# Minibinder design against adenosylcobinamide kinase

The target was the bifunctional adenosylcobinamide kinase/adenosylcobinamide-phosphate guanylyltransferase from Bacillaceae.

Target sequence: MHFITGGAFNGKSKWAKKHYQLTKRKDVYWYNGYEQIFFSTIVLPDHGVVIVNGVEYVIRSCIQSTTRQQLQEELKRWKAWEELEKSRKFIIIGSDVGKGVVPIEAENRKWRDYVGWFYQDLVNVCDRVDVIWYGLSQTIKS

Starting binder: GESPKEIIERGVKYGGKFLREDGIPVDEKELYSLAEQAIREYPDADAEDVVHFILEEVYKRLQ

Here is the predicted structure of the unmutated complex.
């Protein structure tokens, strides 16, 4: 599993599309978290590449109904799906939410905490982690 | 790729939706102004970047 992270405006999505040559494939299942999708929206096909872009926004859409344990279970489900077939790839793209001006409201603190915990779990579970900065990748785990 | 107009429309649509769900009233005119500012400051911004920009700018104003 591949986790791609970094700040907003660093070209993470563009980098992932180029790195995996996604425009040359027909078996790409791209999910945009900013479109307010749920974890149940993400379908795991028999083959191909599944990409969750903006996973922090998927968490935000589910924040009222999702526990930390349920987030960990979802991550295990993605990993298990990928490991069962060589033709399967799961890619997670998420922005760093801890470096901006943070609202004081408890709901936004909960969201930031859940994203931070989930990113720690992603780093532990993924076999590759890249940080994108100004369109350039720094591989920090492989 | 998406045109700047398409990026603005998607950014306004989804950025506005998150703010409404948070109970933060921002009129559509202000949402478009913020989306246009994001593209001016970051010409290579995608729709996700515009959503991020809208949320960050609105929350800064609430502090």
């Amino acid at each position: 599993m591949h986790f791609i992270t970094g700040g907003a405006f660093n070209g993470k999505s563009k980098w992932a599309k180029k790195h995996y040559q996604l425009t040359k494939r027909k078996d790409v299942y791209w999910y945009n978290g900013y479109e307010q999708i749920f974890f149940s929206t993400i379908v795991l096909p028999d083959h191909g590449v599944v990409i969750v872009n903006g996973v922090e926004y998927v968490i935000r859409s589910c924040i009222q109904s999702t526990t930390r344990q349920q987030l960990q279970e979802e991550l295990k489900r993605w990993k298990a799906w990928e490991e069962l077939e060589k033709s399967r790839k799961f890619i997670i793209i998420g922005s760093d939410v801890g470096k901006g001006v943070v609202p004081i409201e408890a709901e936004n603190r909960k969201w930031r905490d859940y994203v931070g915990w989930f990113y720690q779990d992603l780093v532990n579970v993924c076999d590759r982690v890249d940080v994108i900065w100004y369109g350039l990748s720094q591989t920090i785990k492989s | 790729g998406e045109s700047p107009k398409e990026i603005i429309e998607r950014g306004v649509k989804y950025g506005g939706k998150f703010l409404r769900e948070d109970g933060i009233p921002v009129d559509e005119k202000e949402l478009y102004s913020l989306a246009e500012q994001a593209i001016r400051e970051y010409p290579d911004a995608d729709a996700e970047d515009v959503v991020h920009f809208i949320l960050e700018e609105v929350y800064k104003r609430l502090q």

All structures and binding outcomes described here came from computation, and none was measured.

## 1. Candidate p.Asp49Gly

The swap p.Asp49Gly was computed to be unfavorable. In the binder's third helix, Asp49 had packed against target Phe9 and hydrogen-bonded to its backbone. Glycine, which has no side chain and tends to destabilize helices, only grazed Phe9. The starting binder remained the best design so far.

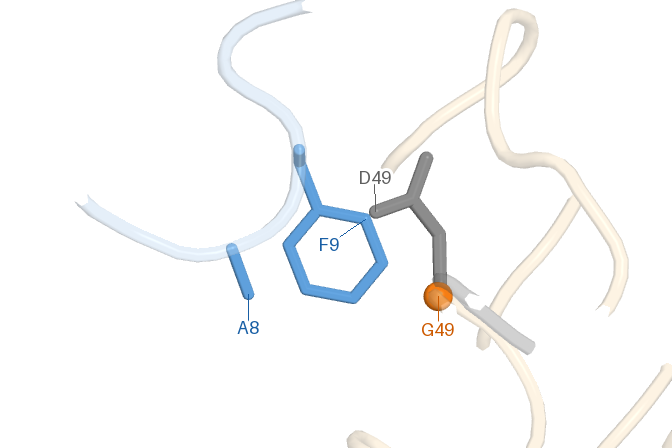
Binder p.Asp49Gly beside target Ala8 and Phe9, with the old side chain gray, the new one orange and target residues blue. Only one of the repeated predictions is pictured each time, with dashes for its possible hydrogen bonds; the text counts only contacts that most of the models share.

## 2. Candidate p.Glu21Arg/p.Glu48Gln/p.Asp49Thr

Together, p.Glu21Arg/p.Glu48Gln/p.Asp49Thr were computed to be unfavorable and were dropped. In the binder's first helix, Arg21 traded a hydrogen bond with target Gln36 for one with the backbone of target Arg60, bringing positive charges close. Binder Gln48 still bonded to target Asn53, but Thr49 lost the bond to the target's Phe9 backbone. No single swap could be blamed.

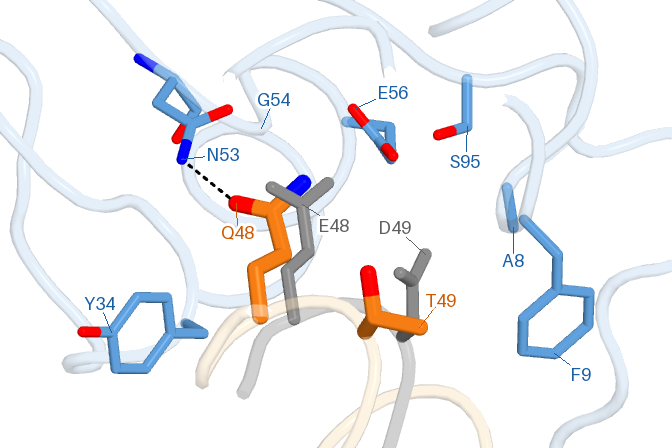
Binder p.Glu48Gln/p.Asp49Thr near target Phe9, Tyr34 and Asn53.

## 3. Candidate p.Glu21Asn/p.Glu48Gln/p.Lys60Arg

The combination p.Glu21Asn/p.Glu48Gln/p.Lys60Arg was computed to be favorable and became the best design so far. Binder Gln48 removed a negative charge near target Glu56 and hydrogen-bonded to the backbone of target Tyr34 instead of to Asn53. Binder Asn21 kept the bond to target Gln36, while binder position 60 had no lasting contact either way. Relief of repulsion may have helped, but was not tested alone.

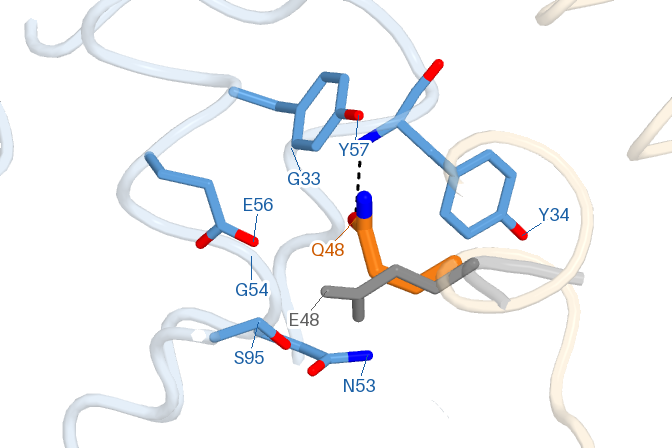
Binder p.Glu48Gln near target Tyr34, Gly54 and Glu56.

## 4. Candidate p.Lys17Leu/p.Phe18Tyr/p.Tyr59Met

For p.Lys17Leu/p.Phe18Tyr/p.Tyr59Met, the computed result was unfavorable, and none was kept. Binder Leu17 and Tyr18 preserved their predecessors' packing. Met59 lacked the hydroxyl with which tyrosine could bond to target Arg60, and it rested on target Ile104 instead of Val101. Binder Asn21 also lost its bond to target Gln36. Either missing bond may have mattered.

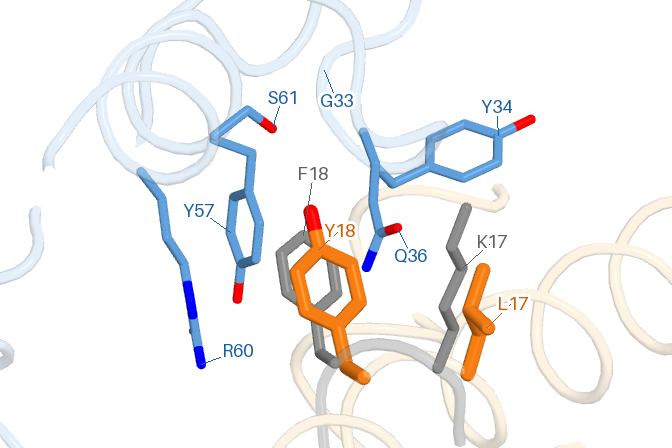
Binder p.Lys17Leu/p.Phe18Tyr near target Tyr34, Gln36, Tyr57 and Arg60.

## 5. Candidate p.Leu62Tyr

The swap p.Leu62Tyr was computed to be about neutral and was not adopted. Near the binder's C-terminus, Leu62 had leaned on target Ile104, whereas tyrosine found no stable partner. That contact seemed dispensable, although a new hydrogen bond from binder Asp46 to target Asn53 may have compensated.

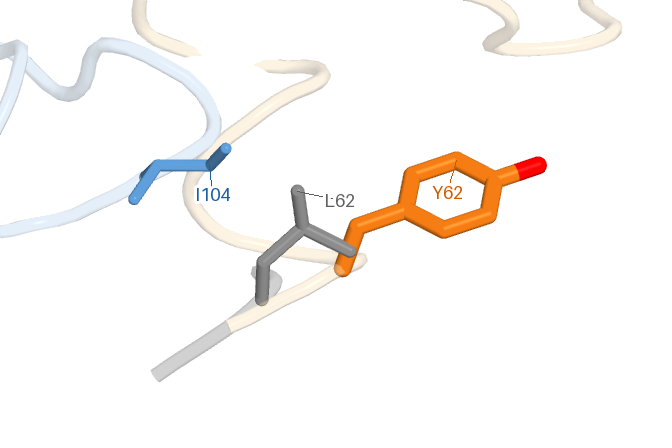
Binder p.Leu62Tyr near target Ile104.

## 6. Candidate p.Phe18Met/p.Gln48Glu/p.Leu55Val

Little computed change followed p.Phe18Met/p.Gln48Glu/p.Leu55Val, so the best design so far stood. Binder Met18 kept target Tyr57 and Arg60 but lost Tyr34 and Gln36, and the shorter Val55 no longer reached Tyr57. Binder Glu48 regained both its bond to target Asn53 and its closeness to the like-charged Glu56. The contacts did not explain why these losses cost so little.

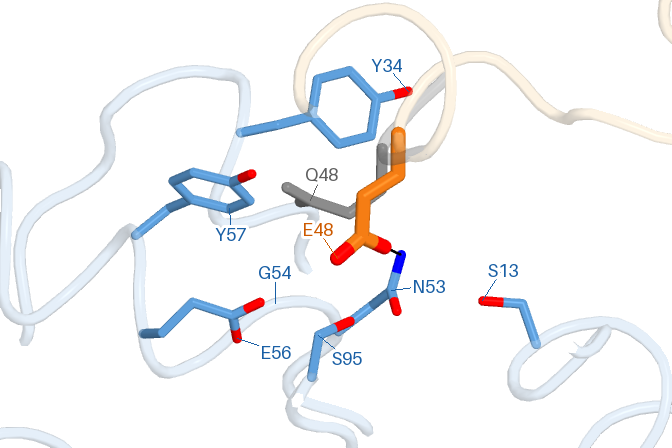
Binder p.Gln48Glu near target Tyr34, Asn53, Glu56 and Tyr57.

## 7. Candidate p.Tyr14Phe/p.Gln48Ser/p.Asp49Glu

The set p.Tyr14Phe/p.Gln48Ser/p.Asp49Glu was computed to be strongly unfavorable and was discarded. Binder Phe14 still lay against target Tyr34 and Glu35, but a backbone hydrogen bond to Gln36 disappeared. The small Ser48 lost the bond to target Tyr34 and the packing on Gly54. Binder Glu49 retained aspartate's contacts with target Phe9, so keeping those was not enough.

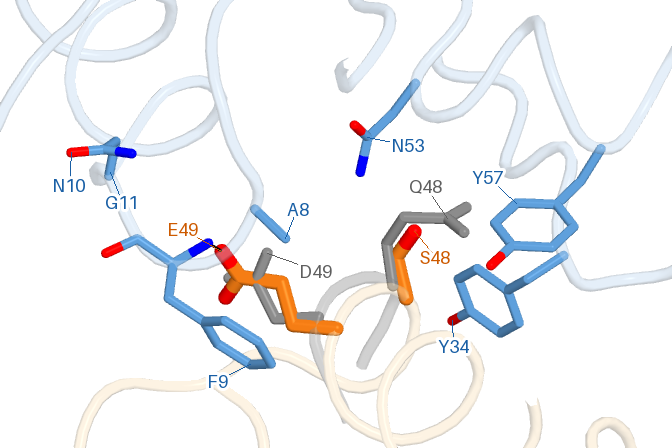
Binder p.Gln48Ser/p.Asp49Glu near target Phe9, Tyr34 and Asn53.

## 8. Candidate p.Arg10Lys/p.Tyr42His/p.Val51Ala

With p.Arg10Lys/p.Tyr42His/p.Val51Ala, the computed outcome was very unfavorable, and the candidate was set aside. Binder Arg10 had engaged target Tyr34 and formed a salt bridge with Glu35, but lysine held neither. His42, in a binder loop, still touched target Phe9. Binder Ala51 offered less surface to target Tyr34, which also lost its contact with binder Ala47 and its bond to Gln48. Loosening around that ring was a possible cause.

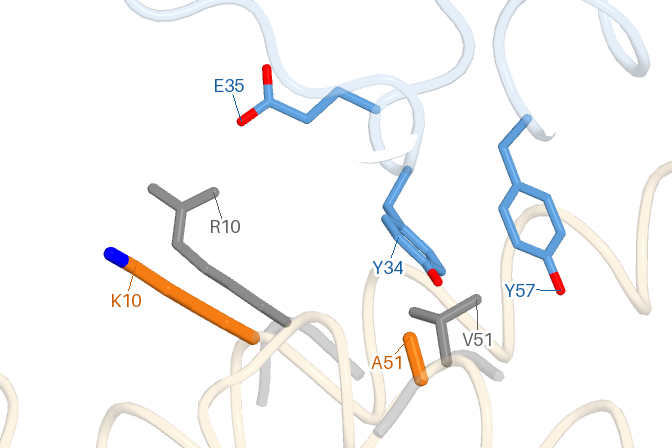
Binder p.Arg10Lys/p.Val51Ala near target Tyr34, Glu35 and Tyr57.

## 9. Candidate p.Asp49Arg

The swap p.Asp49Arg was computed to be highly unfavorable and was not kept. The complex could not be modelled reliably, so arginine's contacts were unknown. Since every replacement of binder Asp49 had come in a poorer candidate, a short acidic side chain probably suited the backbone at target Phe9 best.

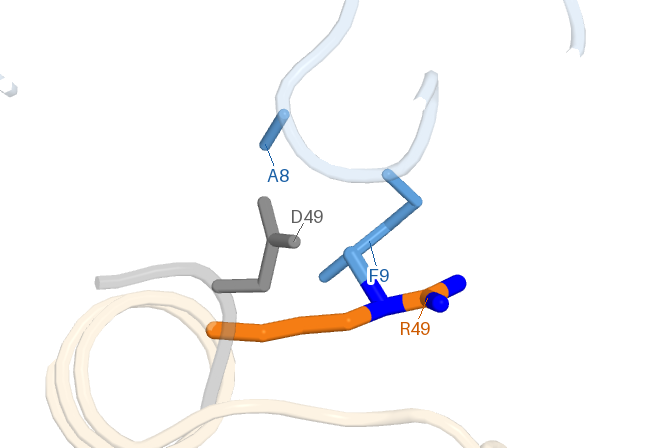
Binder p.Asp49Arg near target Ala8 and Phe9.

## 10. Candidate p.Gln48Arg

On its own, p.Gln48Arg was computed to be strongly unfavorable, so glutamine stayed. Arginine gained a salt bridge with target Glu56, a hydrogen bond to Ser95 and packing on Tyr57. However, its position lost the bond to the target's Tyr34 backbone, and binder His52 lost its bond to target Tyr57. Burying a long, charged side chain may have cost more than the new pairings returned.

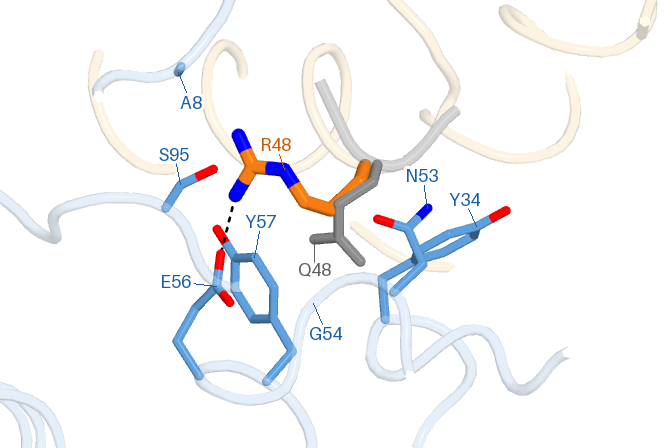
Binder p.Gln48Arg near target Tyr34, Glu56, Tyr57 and Ser95.

## 11. Candidate p.Leu55Met

The swap p.Leu55Met was computed to be favorable and gave a new best design so far. In the binder's third helix, leucine had packed only on target Tyr57, while the longer, flexible methionine also reached Arg60, probably filling the space better. Binder Tyr59 gained packing on target Glu105 and Asn108, and binder Lys17 regained a bond to target Gln36.

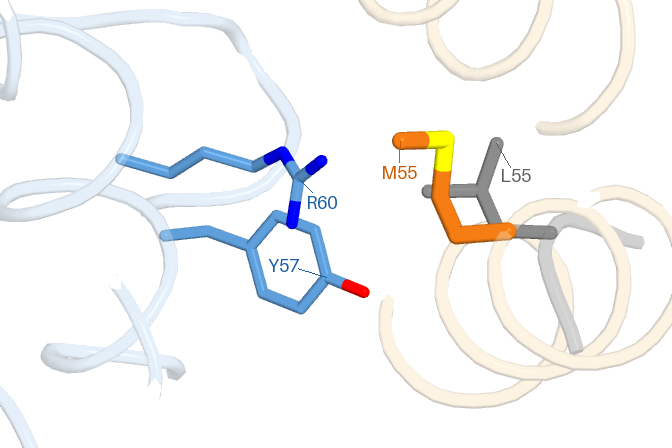
Binder p.Leu55Met near target Tyr57 and Arg60.

## 12. Candidate p.Arg10Lys/p.Arg20Ala/p.Gln48Leu

The computed effect of p.Arg10Lys/p.Arg20Ala/p.Gln48Leu was favorable, and all three entered the best design so far. Binder Leu48 gave up glutamine's hydrogen bond but packed against target Tyr34, Asn53, Gly54 and Tyr57, and binder Val51 regained Tyr57. Binder Lys10 kept the salt bridge to target Glu35 while losing Tyr34, and position 20 stayed clear of the target. Nonpolar packing between the tyrosines was a plausible benefit, though no swap was isolated.

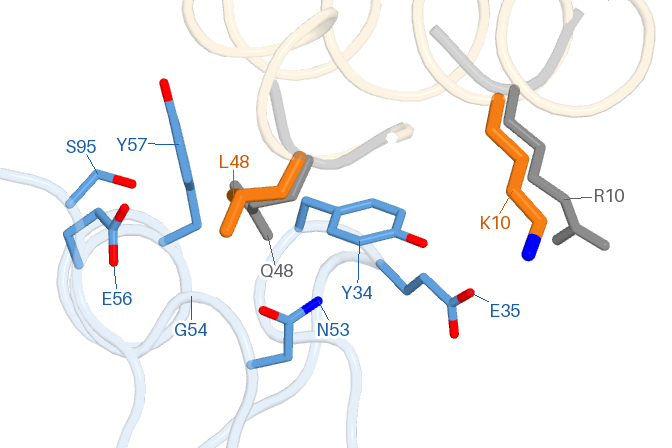
Binder p.Arg10Lys/p.Gln48Leu near target Tyr34, Glu35, Asn53, Gly54 and Tyr57.

## 13. Candidate p.Lys17Arg

For p.Lys17Arg, the computed outcome was essentially unchanged, and lysine was retained. Both long, positive side chains lay against target Gln36 from the binder's first helix, and arginine added no new interaction.

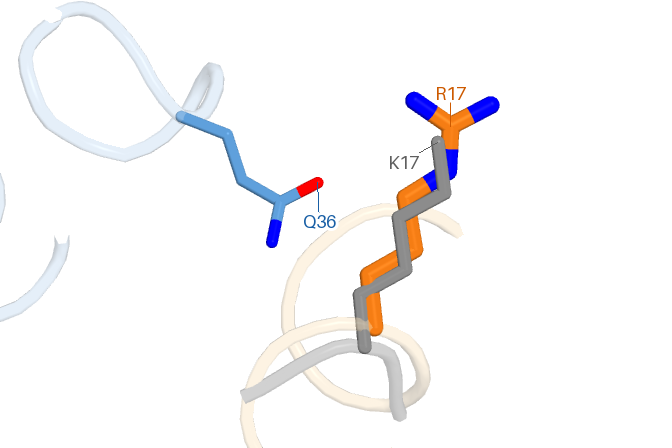
Binder p.Lys17Arg beside target Gln36.

## 14. Candidate p.Val51Ala

Made alone, p.Val51Ala was computed to be severely unfavorable and was dropped. Binder Val51 had packed against target Tyr34 and Tyr57, but with alanine no dependable binding arrangement emerged. Trimming the side chain probably left a gap, which may also have hurt candidate 8.

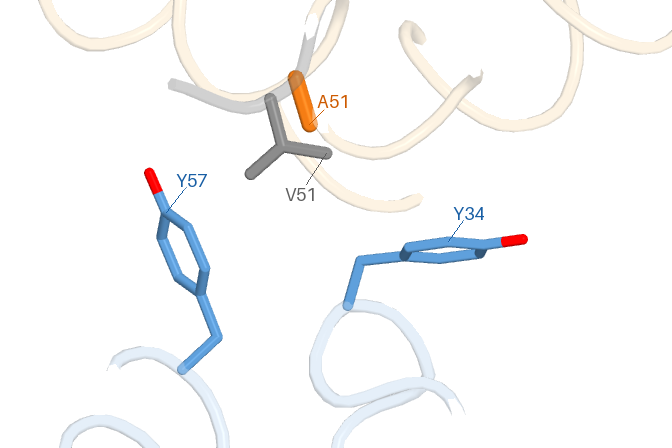
Binder p.Val51Ala near target Tyr34 and Tyr57.

## 15. Candidate p.Val51Met

The swap p.Val51Met was computed to be very unfavorable, leaving valine in place. Methionine still touched target Tyr34 and Tyr57, but binder Leu48 lost target Asn53 and Gly54, and binder Tyr59 lost target Glu105. Taken with the alanine result, this suggested a space closely matched to valine's size.

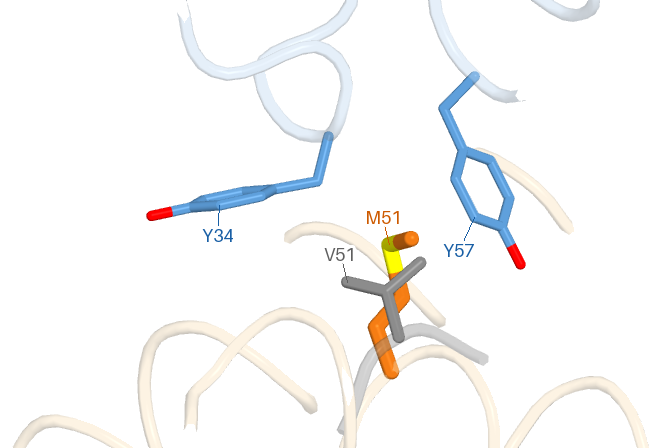
Binder p.Val51Met near target Tyr34 and Tyr57.

## 16. Candidate p.His52Arg

The swap p.His52Arg was computed to be unfavorable and was not carried forward. Binder His52 had nestled among target Ala8, Glu56, Tyr57 and Ser95, hydrogen-bonding to Glu56 and Tyr57. Arginine kept only Ala8 and bonded to the target's Asp96 backbone. The compact ring, able to both donate and accept hydrogen bonds, apparently fitted better.

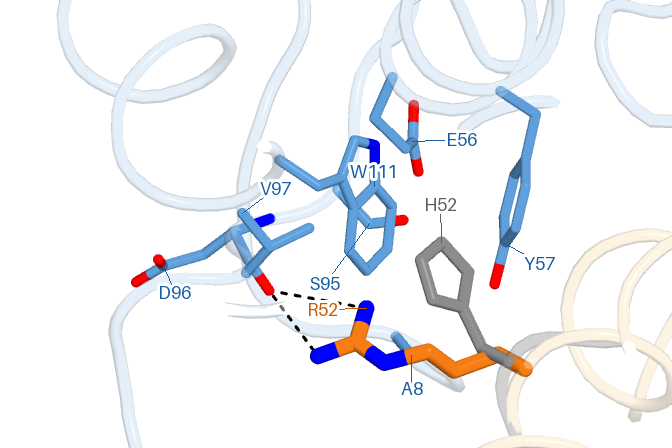
Binder p.His52Arg near target Ala8, Glu56, Tyr57, Ser95 and Asp96.

## The best design and what the predictions favored

Candidate 12 was the best overall, carrying p.Arg10Lys/p.Arg20Ala/p.Glu21Asn/p.Gln48Leu/p.Leu55Met/p.Lys60Arg, with Leu48 standing where the starting binder had glutamate. It was computed to be much more favorable than the start, and its interface was predicted with confidence.

Final binder: GESPKEIIEKGVKYGGKFLANDGIPVDEKELYSLAEQAIREYPDADALDVVHFIMEEVYRRLQ

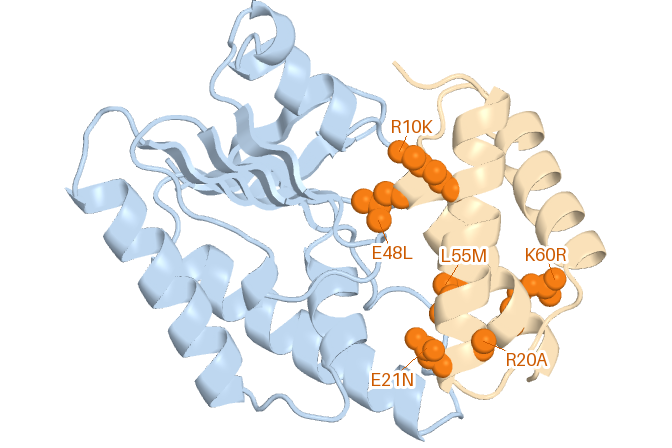
The final complex, with the target pale blue, the binder pale orange and side chains that differ from the start as orange spheres.

The predictions favored well-fitted nonpolar side chains around target Tyr34 and Tyr57: valine at binder position 51, methionine at 55 and, with less direct evidence, leucine at 48. They also favored aspartate at 49 against the target's Phe9 backbone and histidine at 52 beside target Glu56 and Tyr57. Binder Tyr14, Phe18 and Tyr59 supplied aromatic packing, and Lys10 paired with target Glu35, though none was tested alone. Binder positions 17 and 62 tolerated the single swaps tried.

The changes to avoid, by these predictions, were shrinking or enlarging binder Val51, replacing Asp49, and placing arginine at 48 or 52, even where it made new polar contacts.